# Redesigning an antibody Fv against a Bacteroidota thioredoxin family protein

The target was a thioredoxin family protein from Bacteroidota.

Target sequence: MNWLELNSESELSEIEKISFAHPVVVFKHSTRCPVSVFAKKTFEREWKMPQDEFPVYLLDLLSFRSVSNAVAEKFNVIHQSPQLIVLQNGKVIYAESHEAISANDAAKAASATVS

Starting Fv, numbered sequentially along each chain: VH: QVQLVQSGAEVKKPGSSVKVSCKASGGTSRIYLIGWVRQAPGQGLEWVGSVVPSFGITNYARKFQGRVTITADKSSNIAYMELTSLRFEDTAVYYCARGNFKLGKSDDEYSYTGLAVWGQGTTVTVSS VL: QSALTQPPSASGSPGQSVTISCTGTYNDFEIPNFLSWYQQHAGKVPKLMIFEASKRASGVPDRFSGSKSGNTASLTVSGLQAEDEADYYCSSFNYELGIWVFGGGTKLTVL

This is the structural model for those sequences.
Amino acid sequence: MNWLELNSESELSEIEKISFAHPVVVFKHSTRCPVSVFAKKTFEREWKMPQDEFPVYLLDLLSFRSVSNAVAEKFNVIHQSPQLIVLQNGKVIYAESHEAISANDAAKAASATVS
Amino acid sequence: QVQLVQSGAEVKKPGSSVKVSCKASGGTSRIYLIGWVRQAPGQGLEWVGSVVPSFGITNYARKFQGRVTITADKSSNIAYMELTSLRFEDTAVYYCARGNFKLGKSDDEYSYTGLAVWGQGTTVTVSS
Amino acid sequence: QSALTQPPSASGSPGQSVTISCTGTYNDFEIPNFLSWYQQHAGKVPKLMIFEASKRASGVPDRFSGSKSGNTASLTVSGLQAEDEADYYCSSFNYELGIWVFGGGTKLTVL
């Protein structure tokens, strides 16, 4: 899996624009949180969608706390960690955290709006 | 306080299988790890593998890949380790141990307690 | 064969300090929250001493301390006492390989 890095608030406008052409995945990750480590491994194992059709962004929220806060504010989603968010048309169509993160459910949400 | 109680000692022949159980009593952590660690006579501690039931993730040590299956039943609080194609070198005490994942002061400060609670060990002897 | 390297033995006199090293690769220590130390007296089950590289487990005296620098973890036992004579093991999780690892163990002798 090739993660795109989300490292600045200025990228959020671009991610929003991309979300009008493709569903966009944002994974909020803490590199020092064992729960987040296992959630990320589980997602990587189970995510099967093509990355050129479904961009996947990794947000290191310990290094980029202000970006994490901006995601929560801009897209009106309560922050949690780890958290998986799927954006489409500038809106959150899937948000889950901790052990509730499901790559399958996220993929279903992203695919349901294609037709 | 969590206690881990393992199934009793087993004597097995080479080529057979063993399934060791580990029952937890107590414990309230939503997210936990059950680890399996063995110790051959006179030797050090060796990881066999682990399961984190809430994530459905298992991790097996390379030397056991293909011969070990670790499962957990959350409803009964019992974990299992099954080792197949037993060899004389598999003679060891097999421990289960439990670590918890706990939310700290913020929602991104989950901690891992390490293997804080250990079962009593199950001696598996492989002998012809 | 262990993925983490520890000295096979260490020793000190009562009241002295001893440091036990545990060396691995970057990937063995990339996530220090999985780094832990265990004490095992002969014939007993292992006991957790240190977790998350430097935090003492409940009931562990503060003369036990853990640290990590680069790819080397250290357990320091100060004010050595006779009951500290035991085997000591480090453990971590290698995220890239998806495996848990132990060090080979260090037999600590109190002289």

All structures and binding effects described here were computed, and are best read as plausible estimates rather than measurements.

## Round 1

Heavy-chain F55I, D108L and Y112W with light-chain N33I came out far behind the starting design, the initial reference, in the prediction. No reliable binding geometry emerged. F55 had lain against target V35, F38, A39, H98 and E99, D108 had formed a salt bridge with target R65, and Y112 and N33 had touched target P34. Leucine cannot make that bridge, but no replacement could be blamed individually.

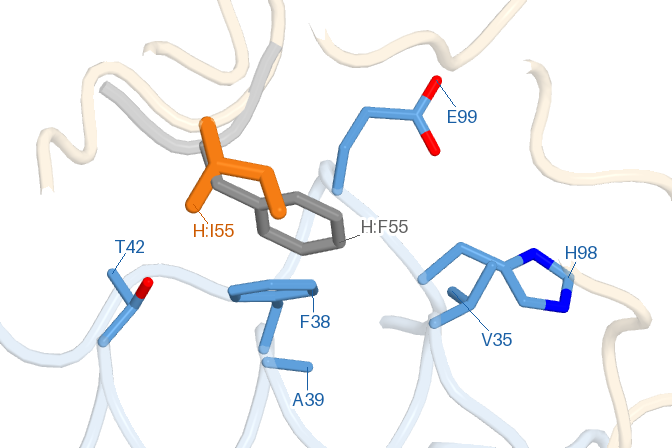
Heavy-chain F55I overlaid on the earlier pose near target V35, F38 and H98, with the old side chain gray, the new orange and target residues blue. Each close-up shows one of several predicted models, with close polar atoms joined by dashes; some don't hold up in repeat predictions, and the text doesn't count them.

## Round 2

Heavy-chain G56D, I57L and K102E with light-chain G98I were predicted to be helpful, and this design became the reference. D56 kept a backbone hydrogen bond to target R45, L57 still rested on target F38, and position 102 made no lasting contact. I98 packed against target K41, which glycine had only grazed, and light-chain I31 reached target R32. Fuller packing may have contributed, though the credit was shared.

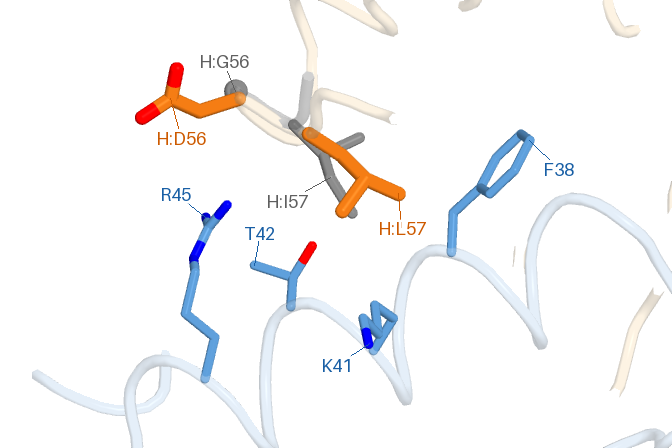
Heavy-chain I57L and G56D beside target F38, K41 and R45.

## Round 3

Heavy-chain Y110I with light-chain E30S was predicted to be harmless, and the reference stayed. Isoleucine retained tyrosine's contacts with target C33 and V35 but lost H98, while S30 merely brushed target R32. Heavy-chain L103 now met target H98 and D107 met target S81, perhaps compensating.

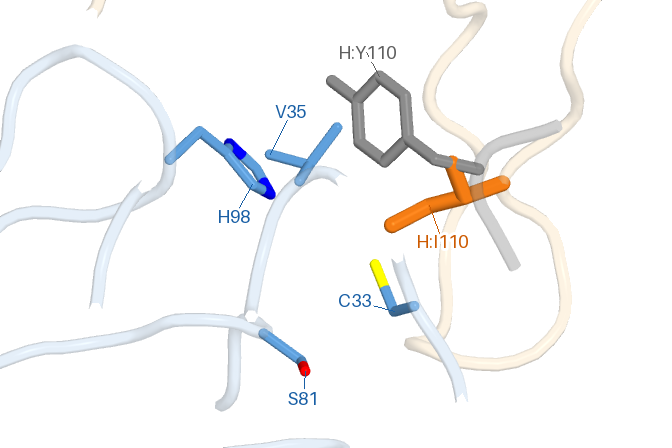
Heavy-chain Y110I near target C33, V35 and H98.

## Round 4

The prediction placed heavy-chain F55W and D108E behind the reference. Tryptophan lost contact with target A39 and a backbone hydrogen bond to target R45. The longer E108 kept the bridge to target R65 and added contacts with S30, L61 and H79. The bulkier ring may have fitted poorly, although its effect was not isolated.

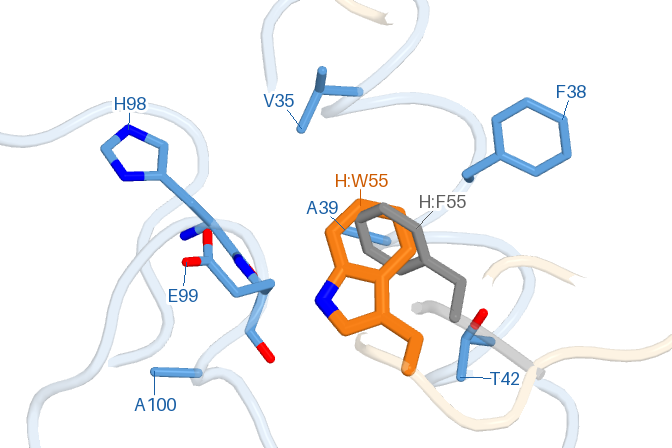
Heavy-chain F55W among target V35, F38, A39 and H98.

## Round 5

Heavy-chain I31K and Y110T with light-chain E30Q and F34W fell far behind in the prediction. The complex could not be modelled reliably. I31 had touched target V35 and E99, Y110 had covered target C33, V35 and H98, and F34 had met target P34 and F38; E30 had lacked a stable partner. Adding charge, polarity and bulk at largely nonpolar contacts plausibly disrupted them.

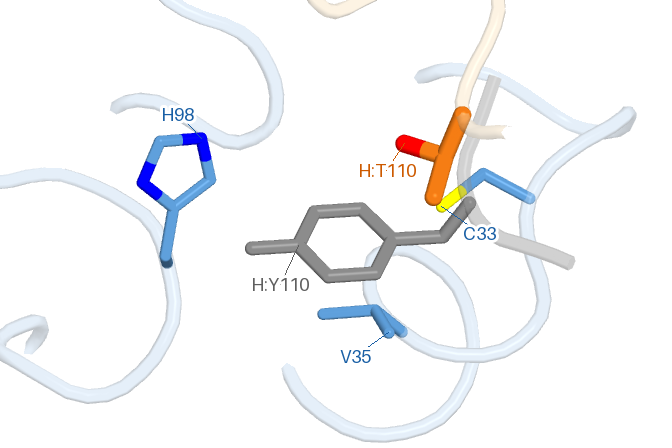
Heavy-chain Y110T near target C33, V35 and H98.

## Round 6

Heavy-chain D56N alone came out level with the reference in the prediction and was not retained. Like glycine and aspartate, asparagine kept the backbone hydrogen bond to target R45, suggesting that negative charge was dispensable here.

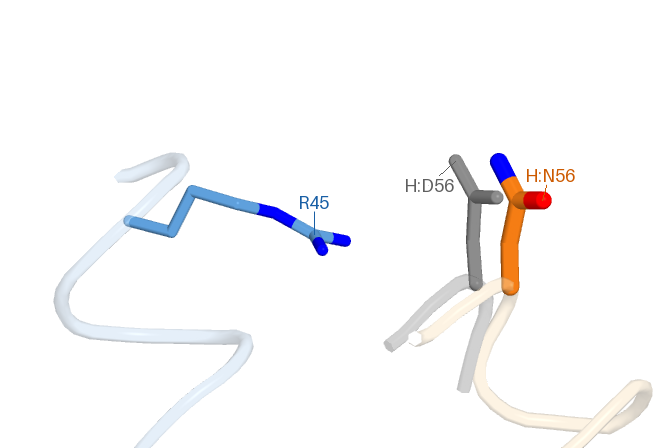
Heavy-chain D56N beside target R45.

## Round 7

Heavy-chain R30H and F55L with light-chain I31Y and F34L were predicted to be very harmful. H30 lost arginine's salt bridge to target E99, and L55 no longer reached target V35, A39 or H98. In the light chain, Y31 lost target V37, L34 lost target F38 and N33 lost target P34. Heavy-chain D56 also approached the like-charged target E46. New contacts elsewhere apparently could not offset these losses.

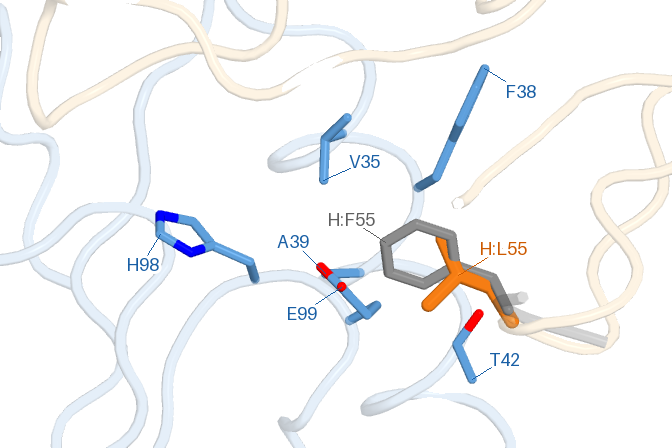
Heavy-chain F55L among target V35, F38, A39 and H98.

## Round 8

Heavy-chain F55L, D107E and Y110S with light-chain F93Y came out behind in the prediction. L55 again lost target V35, A39 and H98, and D56 again neared target E46. S110 still touched target C33 but gave up H98 and traded packing on V35 for a hydrogen bond to its backbone. E107 gained a backbone hydrogen bond to target S81, and Y93 reached target F38. Shrinking both heavy-chain aromatics probably outweighed those gains.

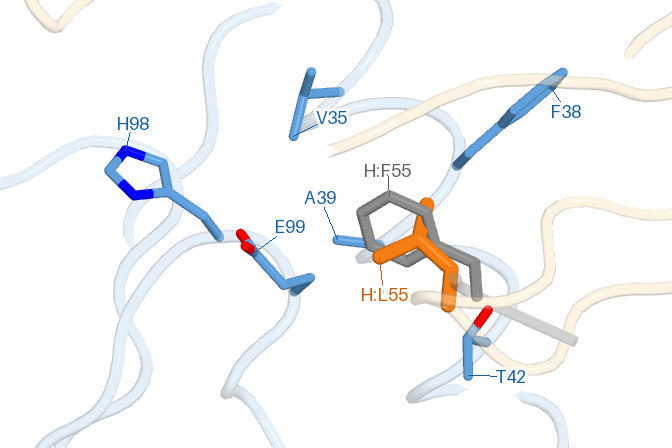
Heavy-chain F55L near target V35, F38, H98 and E99.

## Round 9

Light-chain A57P and I99T came out ahead in the prediction, giving a new reference. Neither position touched the target consistently before or after, so contacts did not explain the gain.

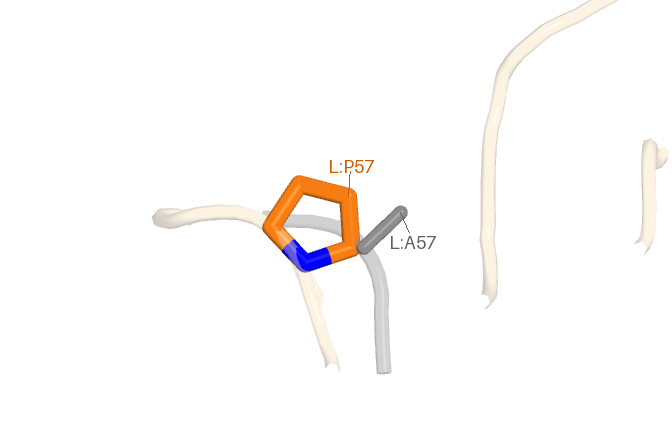
Light-chain A57P, with no target residue close enough to draw.

## Round 10

On its own, heavy-chain F55Y was predicted to be harmful. Tyrosine preserved phenylalanine's contacts and added a hydrogen bond to the backbone of target E99. The contacts thus offered no explanation, though burying a hydroxyl may have cost more than the bond returned.

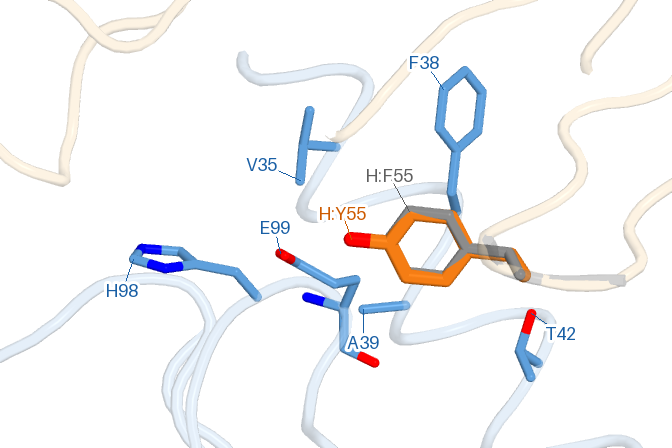
Heavy-chain F55Y among target V35, F38, H98 and E99.

## Round 11

The prediction put heavy-chain R30S, F55N and F101Y with light-chain I31R far behind. No dependable arrangement was found. Serine could not sustain the salt bridge to target E99, and asparagine removed the ring at position 55. F101Y added a hydroxyl by target P34, V35 and F38, while I31R put positive charge where isoleucine had met target R32. Any of these could have contributed.

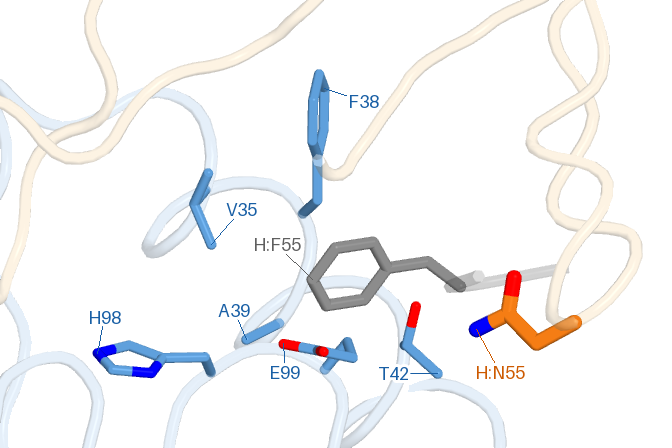
Heavy-chain F55N overlaid on the earlier pose near target V35, F38 and H98.

## Round 12

Light-chain W100L alone came out far ahead in the prediction and became the reference. Neither side chain made steady contact with the target. However, light-chain Y95 gained packing on target P34 and F38, and E96 gained a backbone hydrogen bond to target K41, while heavy-chain F101 left target V35. The smaller residue may have let light-chain CDR3 settle more favorably.

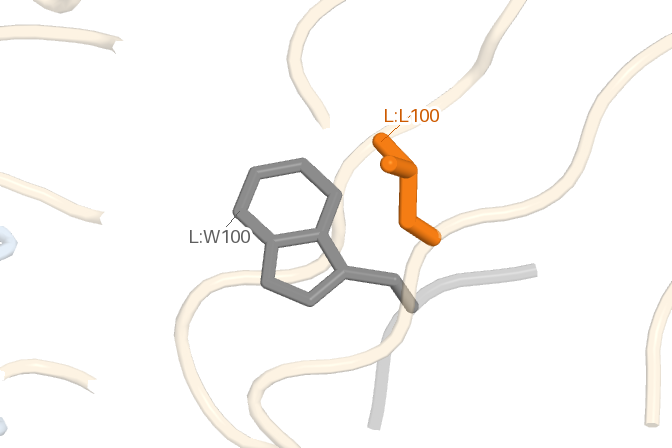
Light-chain W100L, with no target residue close enough to draw.

## Round 13

Heavy-chain R30H and V52D with light-chain F93L and I98V were predicted to be strongly harmful. H30 made a hydrogen bond to target E99 in place of the salt bridge, and D52 scarcely reached target F38, a poor partner for a carboxylate. V98 touched target F38 and K41, and position 93 stayed out of contact. The Fv shifted, separating heavy-chain D108 from target R65, Y110 from target C33, and light-chain Y95 from target P34.

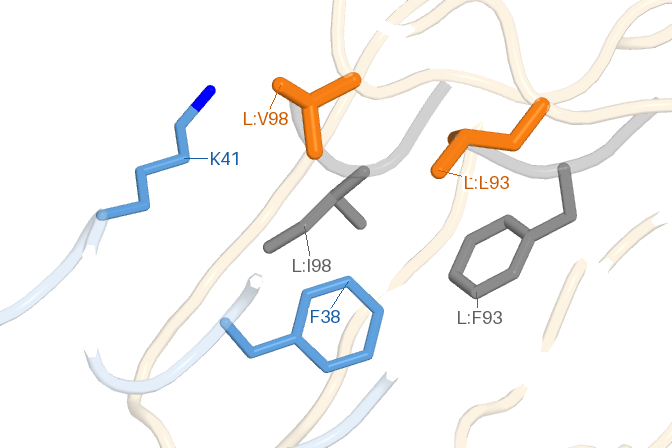
Light-chain I98V and F93L near target F38 and K41, with the old binder overlaid on the new pose.

## Round 14

Heavy-chain E102K with light-chain I31N, L35I and I98G came out behind in the prediction. N31 exchanged packing on target R32 for a hydrogen bond to its backbone, while positions 102 and 35 remained without stable contacts. G98 only skimmed target F38, where isoleucine had packed, and light-chain Y95 and E96 lost their contacts with target F38 and K41, respectively. This fitted a supporting role for I98 without proving it.

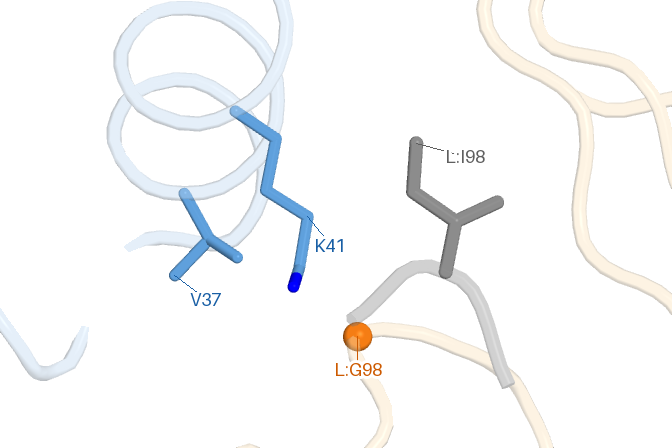
Light-chain I98G near target V37 and K41, with the old binder overlaid on the new pose.

## What the predictions favored

The best design, from round 12, was predicted to be far ahead of the start. It carried heavy-chain G56D, I57L and K102E and light-chain A57P, G98I, I99T and W100L.

Final sequence: VH: QVQLVQSGAEVKKPGSSVKVSCKASGGTSRIYLIGWVRQAPGQGLEWVGSVVPSFDLTNYARKFQGRVTITADKSSNIAYMELTSLRFEDTAVYYCARGNFELGKSDDEYSYTGLAVWGQGTTVTVSS VL: QSALTQPPSASGSPGQSVTISCTGTYNDFEIPNFLSWYQQHAGKVPKLMIFEASKRPSGVPDRFSGSKSGNTASLTVSGLQAEDEADYYCSSFNYELITLVFGGGTKLTVL

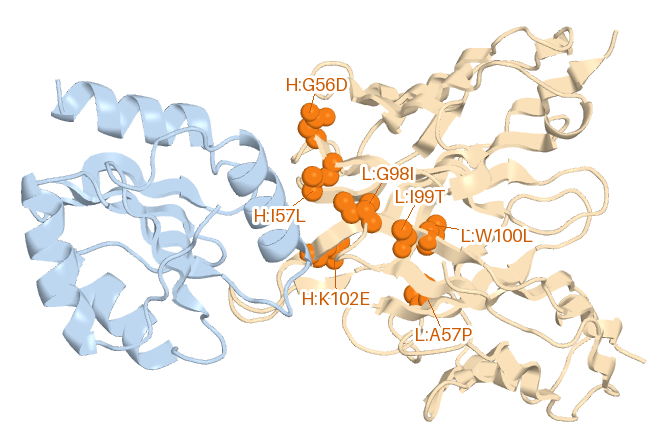
The final complex, with the target pale blue, the binder pale orange and side chains differing from the start as orange spheres.

The predictions favored nonpolar cover for target P34, V35, V37 and F38, supplied by heavy-chain I31, V52, F55, L57 and F101 and light-chain F34, Y95 and I98. Phenylalanine was preferred at heavy-chain 55, where even tyrosine fell behind. Heavy-chain 110 appeared to suit tyrosine or isoleucine against target C33 and V35, and position 56 accepted aspartate or asparagine. At the edges, the favored designs paired heavy-chain R30 with target E99 and D108 with target R65. Behind the interface, leucine was strongly preferred to tryptophan at light-chain 100.

The predictions argued against replacing heavy-chain F55 and, on the weaker evidence of combined replacements, against breaking the salt bridges or putting charged or small polar side chains on the nonpolar patch.